# Mutating a minibinder against ankyrin repeat-containing protein At2g01680-like from Malvoideae

Target sequence: MEMIKLKPTFARKLNQAGLSPMHLAPQNDRTKAVLRLLRFDEGLVRVKGREDLTPLHHVVQTGNVDLLVKLLKVYPEAIADVTVRDETVFHLAVKNDMFEAFQVLVGWLIRSRHESAERWEKELLSWVDIDGNTVLHIASIRNRPQVC

Starting binder: GPEFKRKRRIIYDYMYEMNTPGLSKAEKAKLMYKTVAGLVDAMKFREAKPDEVPDYTEEDEKNMKKVDAARRANR

The two are predicted to dock like this:
């Protein structure tokens, strides 16, 4: 089946909930719809939805590991995107206890042959969110017994 | 380099330990914390204590100042 022809601007439009077609594709026919959108425009992985949440952030925070791997292969630069709260995908993985997504992300990061991979290693794991927390701060908080 | 081998070992240990049957969510969180701390240390940051925010190194201070400067409107 040939790819359905899309106008470039339609693929990036957000609905009233702040979701693009790429954000919505995993909710219905995940594999087929995602592949069609990626054939049309790989940059759709980086379309910012509500709160600057990209499809990559979305698959990480929901623990969709199979799709996470596919998106990183298609558009590795998306790993550097941050939300309006200055959260990286690593922040989101740890905040949501997405242990498999975290494994995929760090494994991908150290094995990447992308020219920016070394910079990403240094920058992303030291990145500070809007609350002043790195990934390590968040991981530490979640590792501690609840004590007040 | 030797830095890469250390990082690879850290991630391999995470994968191996995560396959332990019957791990609680709290135990998994501890493994994830240990892995983050190890990777940060291997990337030329100071070694982090498992249950604490790591001490800042000179490199950490520079990174934090860059981040703070970029986000000054939110501080």
């Amino acid at each position: 089946m040939e790819m359905i022809k899309l106008k470039p601007t339609f693929a990036r439009k957000l609905n009233q909930a702040g979701l693009s077609p790429m954000h919505l594709a995993p909710q219905n026919d995940r594999t087929k719809a995602v592949l069609r959108l990626l054939r049309f425009d790989e940059g759709l992985v980086r379309v910012k939805g509500r709160e600057d949440l990209t499809p990559l952030h979305h698959v990480v925070q929901t623990g969709n590991v199979d799709l996470l791997v596919k998106l990183l292969k298609v558009y590795p630069e998306a790993i550097a995107d941050v939300t309006v709260r200055d959260e990286t995908v690593f922040h989101l993985a740890v905040k949501n206890d997405m242990f498999e997504a975290f494994q995929v992300l760090v494994g991908w990061l150290i094995r990447s042959r992308h020219e920016s991979a070394e910079r990403w290693e240094k920058e992303l794991l030291s990145w500070v969110d809007i609350d002043g927390n790195t990934v390590l701060h968040i991981a530490s908080i979640r590792n501690r017994p609840q004590v007040c | 380099g030797p830095e890469f081998k250390r990082k690879r070992r850290i991630i391999y240990d995470y994968m191996y330990e995560m396959n332990t049957p019957g791990l609680s969510k709290a135990e998994k969180a501890k493994l994830m914390y240990k892995t983050v701390a190890g990777l940060v240390d291997a990337m030329k940051f100071r070694e982090a204590k498992p249950d604490e925010v790591p001490d800042y190194t000179e490199e950490d201070e520079k990174n934090m100042k860059k981040v703070d400067a970029a986000r000054r409107a939110n501080r």

All structures and effects here are a model's predictions, plausible but untested by experiment.

## V67E

Problem: What happens to predicted binding if we make V67E in the starting binder?

Solution: Very little, so the start remains the working design. Neither Val67 nor Glu67, in binder helix 3, touches the target steadily, which may explain why the charge is tolerated.

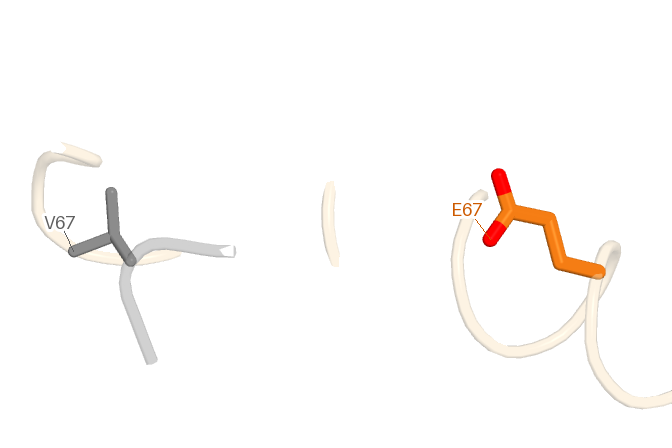
V67E, with the old binder overlaid on the new pose and no target residue near enough to draw; close-ups show old side chains gray, new ones orange and target residues blue. Each close-up shows one of several predicted models, with close polar atoms joined by dashes; only those that persist from model to model count as bonds in the text.

## K28R

Problem: Claim: K28R is predicted to bind better than the working design. Agree or disagree?

Solution: Disagree; predicted binding is far worse. In binder helix 2, both lysine and arginine rest against target Phe99, but the pose moves. Charge is conserved, so arginine's broader tip may be the difficulty.

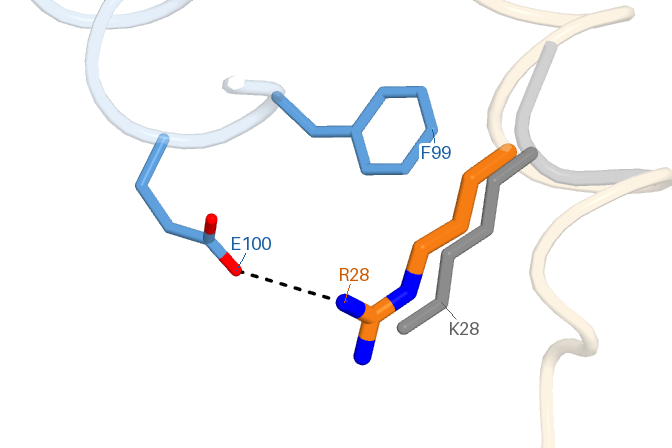
K28R with target Phe99 and Glu100.

## L39F

Problem: A colleague expects L39F to bind more poorly than the working design. Does the model agree?

Solution: Yes, predicted binding weakens. Leu39 in binder helix 2 meets target Val106 and Leu125. Phenylalanine keeps Leu125 but trades Val106 for Ile110 and Glu121. The binder shifts and its Lys30 loses a backbone hydrogen bond to target Asn143, suggesting that the ring is too bulky.

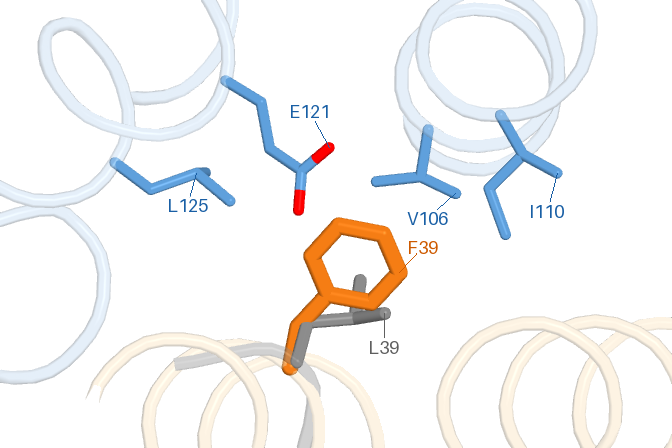
L39F with target Val106, Ile110, Glu121 and Leu125.

## V67A

Problem: If V67A were the only difference from the working design, would predicted binding stay the same?

Solution: No, it would increase, and this mutant becomes the working design. The pose changes, but Ala67 makes no lasting target contact either, so contacts do not explain the gain. Alanine's preference for helices might contribute.

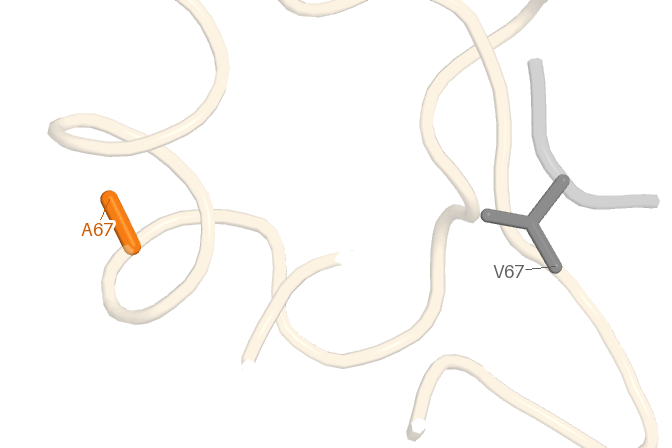
V67A, with the old binder overlaid on the new pose and no target residue near enough to draw.

## A29N

Problem: What does A29N do to predicted binding?

Solution: It is roughly unchanged, and Ala29 stays. This helix 2 alanine only grazes target Phe99, Arg142 and Asn143. In a shifted pose, asparagine lies against Phe99 and Arg142 and hydrogen-bonds to Asp97. That bond may merely replace bonds to water.

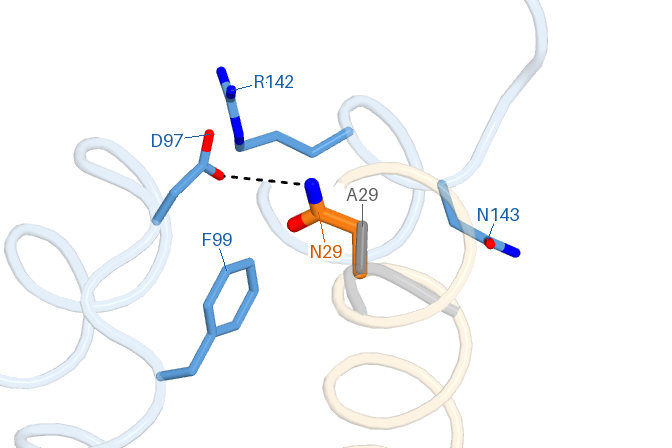
A29N with target Asp97, Phe99, Arg142 and Asn143.

## Y14F

Problem: Claim: Y14F improves on the working design's predicted binding. Agree or disagree?

Solution: Disagree; it is predicted to be much worse. Tyr14 in binder helix 1 touches target Phe102 and Gln103 and hydrogen-bonds to the backbone of Phe99. Losing the hydroxyl plausibly removes that anchor, but the mutant cannot be placed reliably, so its contacts are unknown.

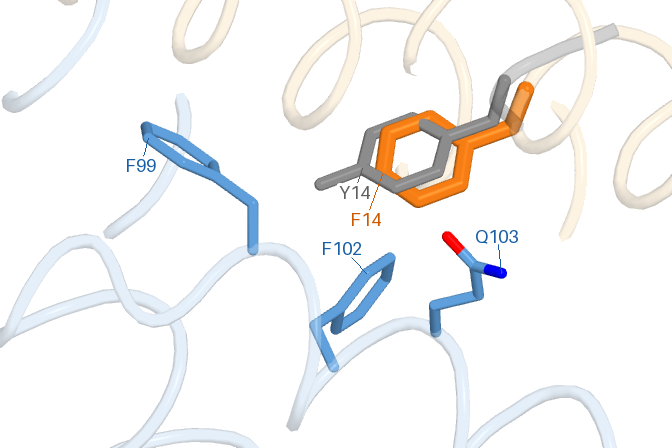
Y14F with target Phe99, Phe102 and Gln103.

## T35I

Problem: Is my colleague right that T35I should weaken binding relative to the working design?

Solution: No, predicted binding strengthens, and T35I is kept. Thr35 in binder helix 2 touches target Phe102, while isoleucine also reaches Val106. A larger, wholly nonpolar side chain probably suits this hydrophobic patch. The pose also adjusts: binder Arg8 and Tyr12 replace Phe4 and Lys7 against target Ile110, and Arg8 takes over Lys7's salt bridge to Glu121.

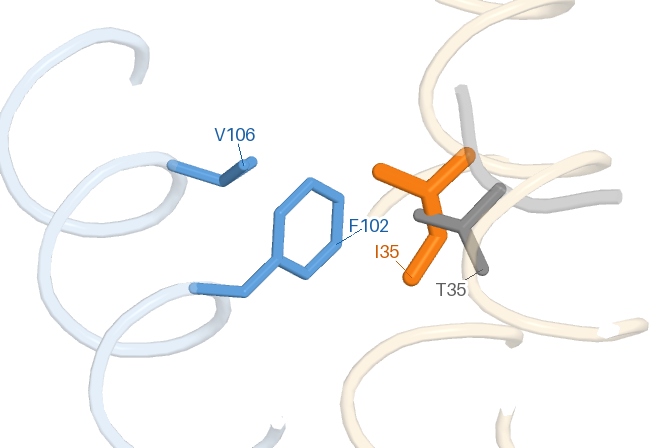
T35I with target Phe102 and Val106.

## V40I

Problem: With V40I as the sole change to the working design, would predicted binding hold steady?

Solution: Yes, approximately, so Val40 stays. Valine here in helix 2 contacts target Leu125, and isoleucine adds Leu136. However, the binder moves and its Val36 leaves target Ala139, perhaps cancelling the gain.

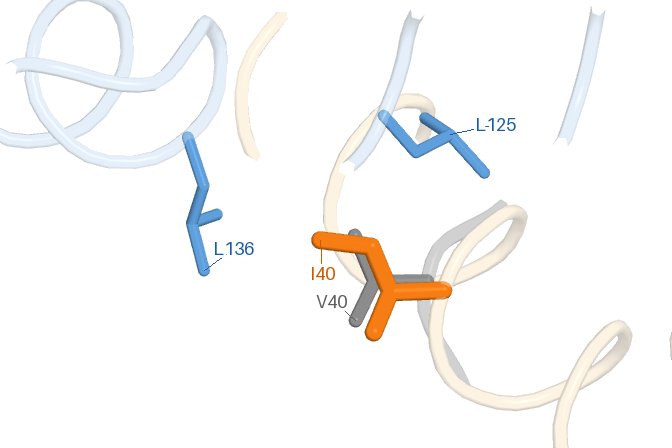
V40I with target Leu125 and Leu136.

## M18T

Problem: How does predicted binding respond to M18T?

Solution: It falls sharply. Met18 in binder helix 1 spans target Phe99, Phe102 and Gln103, whereas threonine seems too short to hold any of them. In the altered pose, binder Lys25 also leaves Phe99, and Arg46 loses its salt bridge to target Glu121.

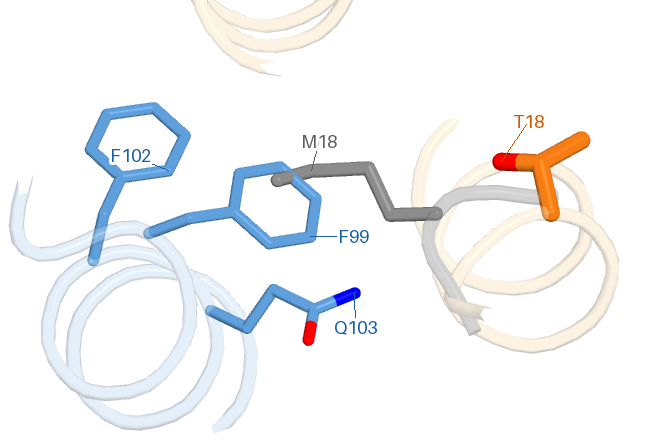
M18T with target Phe99, Phe102 and Gln103.

## M43Q

Problem: Claim: M43Q is a better predicted binder than the working design. Agree or disagree?

Solution: Agree, and it is carried forward. Met43 in binder helix 2 lies against target Glu121 and Lys122. Glutamine contacts Glu121 and Leu125 and hydrogen-bonds to Glu121. An amide of similar reach probably suits this charged edge better.

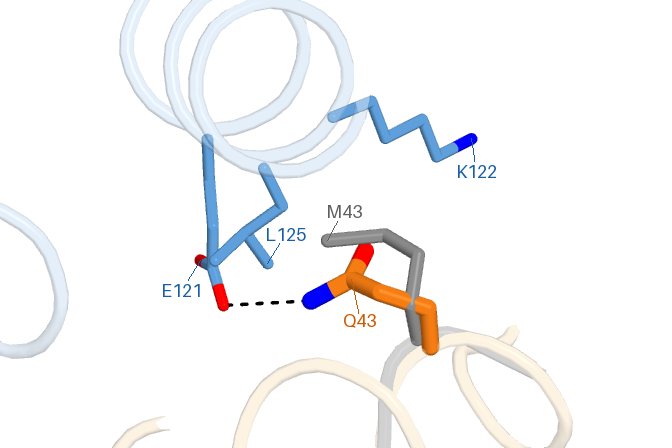
M43Q with target Glu121, Lys122 and Leu125.

## K28T

Problem: My colleague thinks K28T binds less well than the working design. Do the predictions concur?

Solution: Yes, predicted binding is much weaker. Threonine still touches target Phe99, and the pose moves, as with arginine. Since both longer and shorter replacements fare badly, lysine's particular shape may matter.

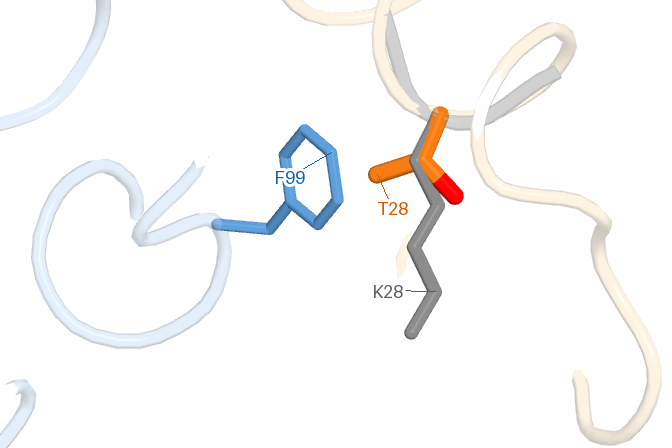
K28T with target Phe99.

## K49N

Problem: If K49N alone were added to the working design, would predicted binding be unchanged?

Solution: No, it would rise, and K49N is adopted. Neither residue at this binder loop position keeps a target contact, so the effect is presumably indirect. Binder Leu39 gains target Ile110, and binder Gln43 and Glu47 gain target Lys122. Yet Gln43 loses its hydrogen bond to Glu121, so that bond appears dispensable.

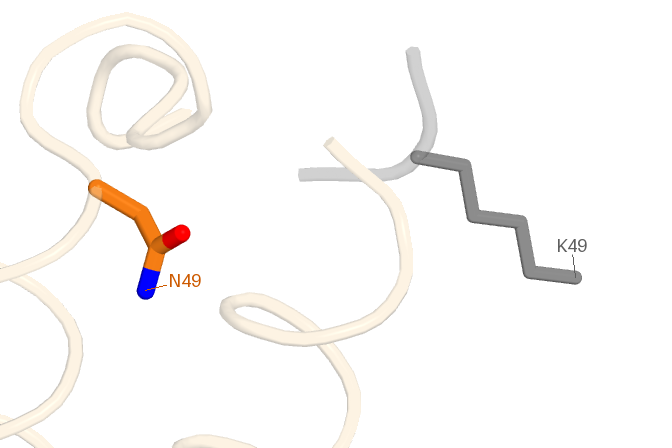
K49N, with the old binder overlaid on the new pose and no target residue near enough to draw.

## K28Y

Problem: What happens to predicted binding with K28Y?

Solution: It drops steeply. Tyrosine retains the contact with target Phe99, but nearby binder Lys25 loses both Asp97 and Phe99. Touching Phe99 is evidently insufficient: all three replacements do so, and the contacts do not fully explain lysine's advantage.

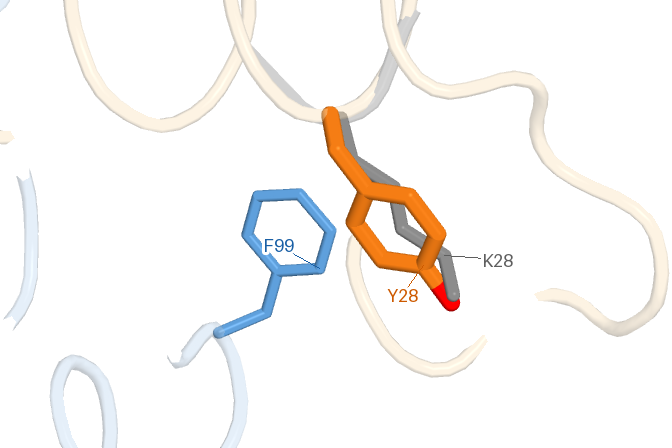
K28Y with target Phe99.

## I35F

Problem: Claim: I35F outperforms the working design in predicted binding. Agree or disagree?

Solution: Disagree; it is predicted to bind far more weakly. Like isoleucine, phenylalanine meets target Phe102 and Val106. But binder Arg8 and Tyr12 leave target Ile110, and the salt bridge to Glu121 reverts to binder Lys7. The site seems to reward moderate hydrophobic bulk, which a ring exceeds.

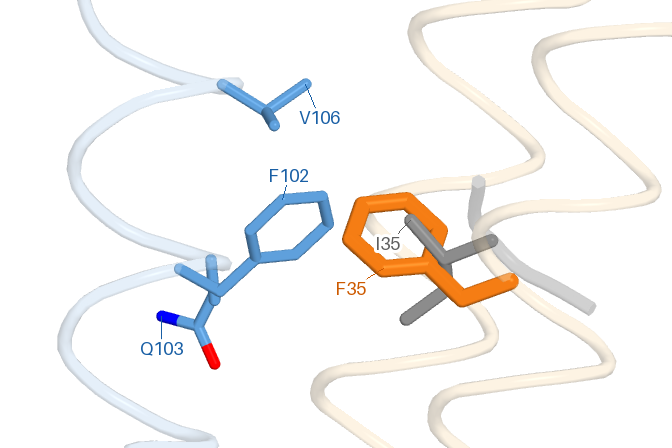
I35F with target Phe102, Gln103 and Val106.

## R71V

Problem: Is R71V predicted to bind more poorly than the working design, as my colleague suspects?

Solution: Yes, it is. Arg71 in binder helix 3 contacts target Gln103 and forms a salt bridge with Glu100. Valine only touches Glu100, so lost charge and reach are the likely causes.

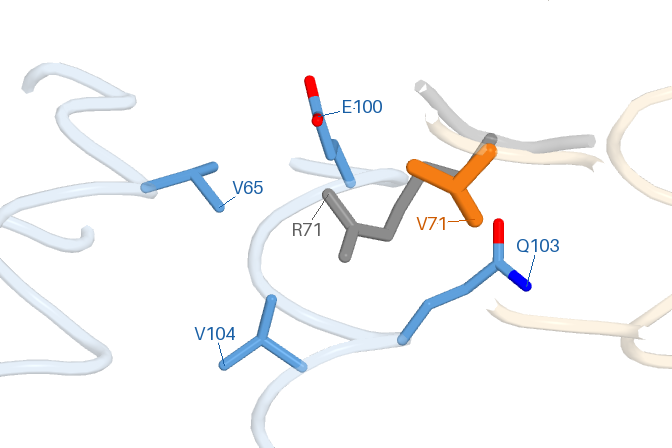
R71V with target Val65, Glu100, Gln103 and Val104.

## Y56F

Problem: Would predicted binding stay level if Y56F were the only change to the working design?

Solution: No, it would decrease. Tyr56, in a binder loop, lies against target Ile110, Arg111 and Arg113. Phenylalanine loses Arg113, while binder Arg8 and Met64 come away from Ile110. The hydroxyl may help seat the ring beside these arginines.

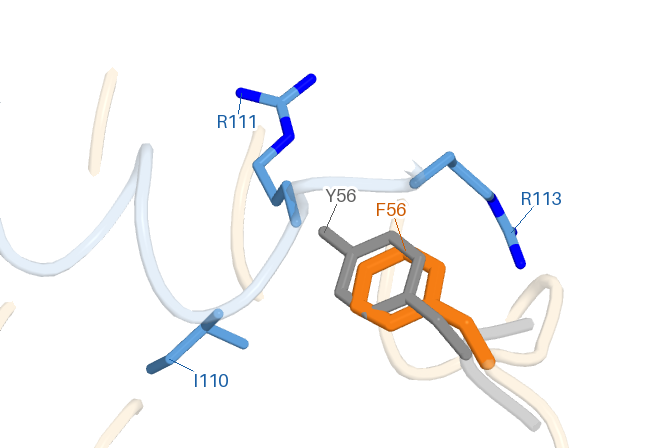
Y56F with target Ile110, Arg111 and Arg113.

## What this target wants from a binder

The best design carries T35I, M43Q, K49N and V67A. It is predicted to bind far better than the start, with a confidently modelled interface.

Final binder: GPEFKRKRRIIYDYMYEMNTPGLSKAEKAKLMYKIVAGLVDAQKFREANPDEVPDYTEEDEKNMKKADAARRANR

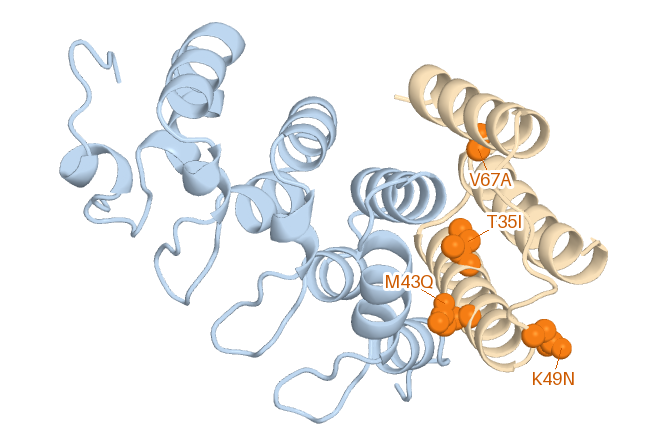
The final complex, with the target pale blue, the binder pale orange and side chains that differ from the start as orange spheres.

The predictions favor a nonpolar face on binder helix 2. Met32, Ile35, Val36 and Leu39 together cover target Phe99, Phe102, Val106, Ile110, Leu125 and Leu136, while binder Tyr33 lies along Leu136, Ala139, Ser140 and Asn143. Medium aliphatic side chains are preferred at 35 and 39, and a long, flexible methionine at 18 in helix 1.

Around that core, they favor binder Lys28 beside target Phe99, a polar Gln43 near target Lys122, and Arg71 paired with target Glu100. Further modelled salt bridges link binder Arg8 and Arg46 to target Glu121, and binder Glu61 and Asp68 to target Arg111. Tyrosine is preferred to phenylalanine at 14 and 56, although Tyr14 is not a steady contact in the final interface. Ala67 and Asn49 appear to help indirectly.

The predictions argue against phenylalanine at binder positions 35 and 39, short side chains at 18 and 71, and replacing Lys28, even with arginine.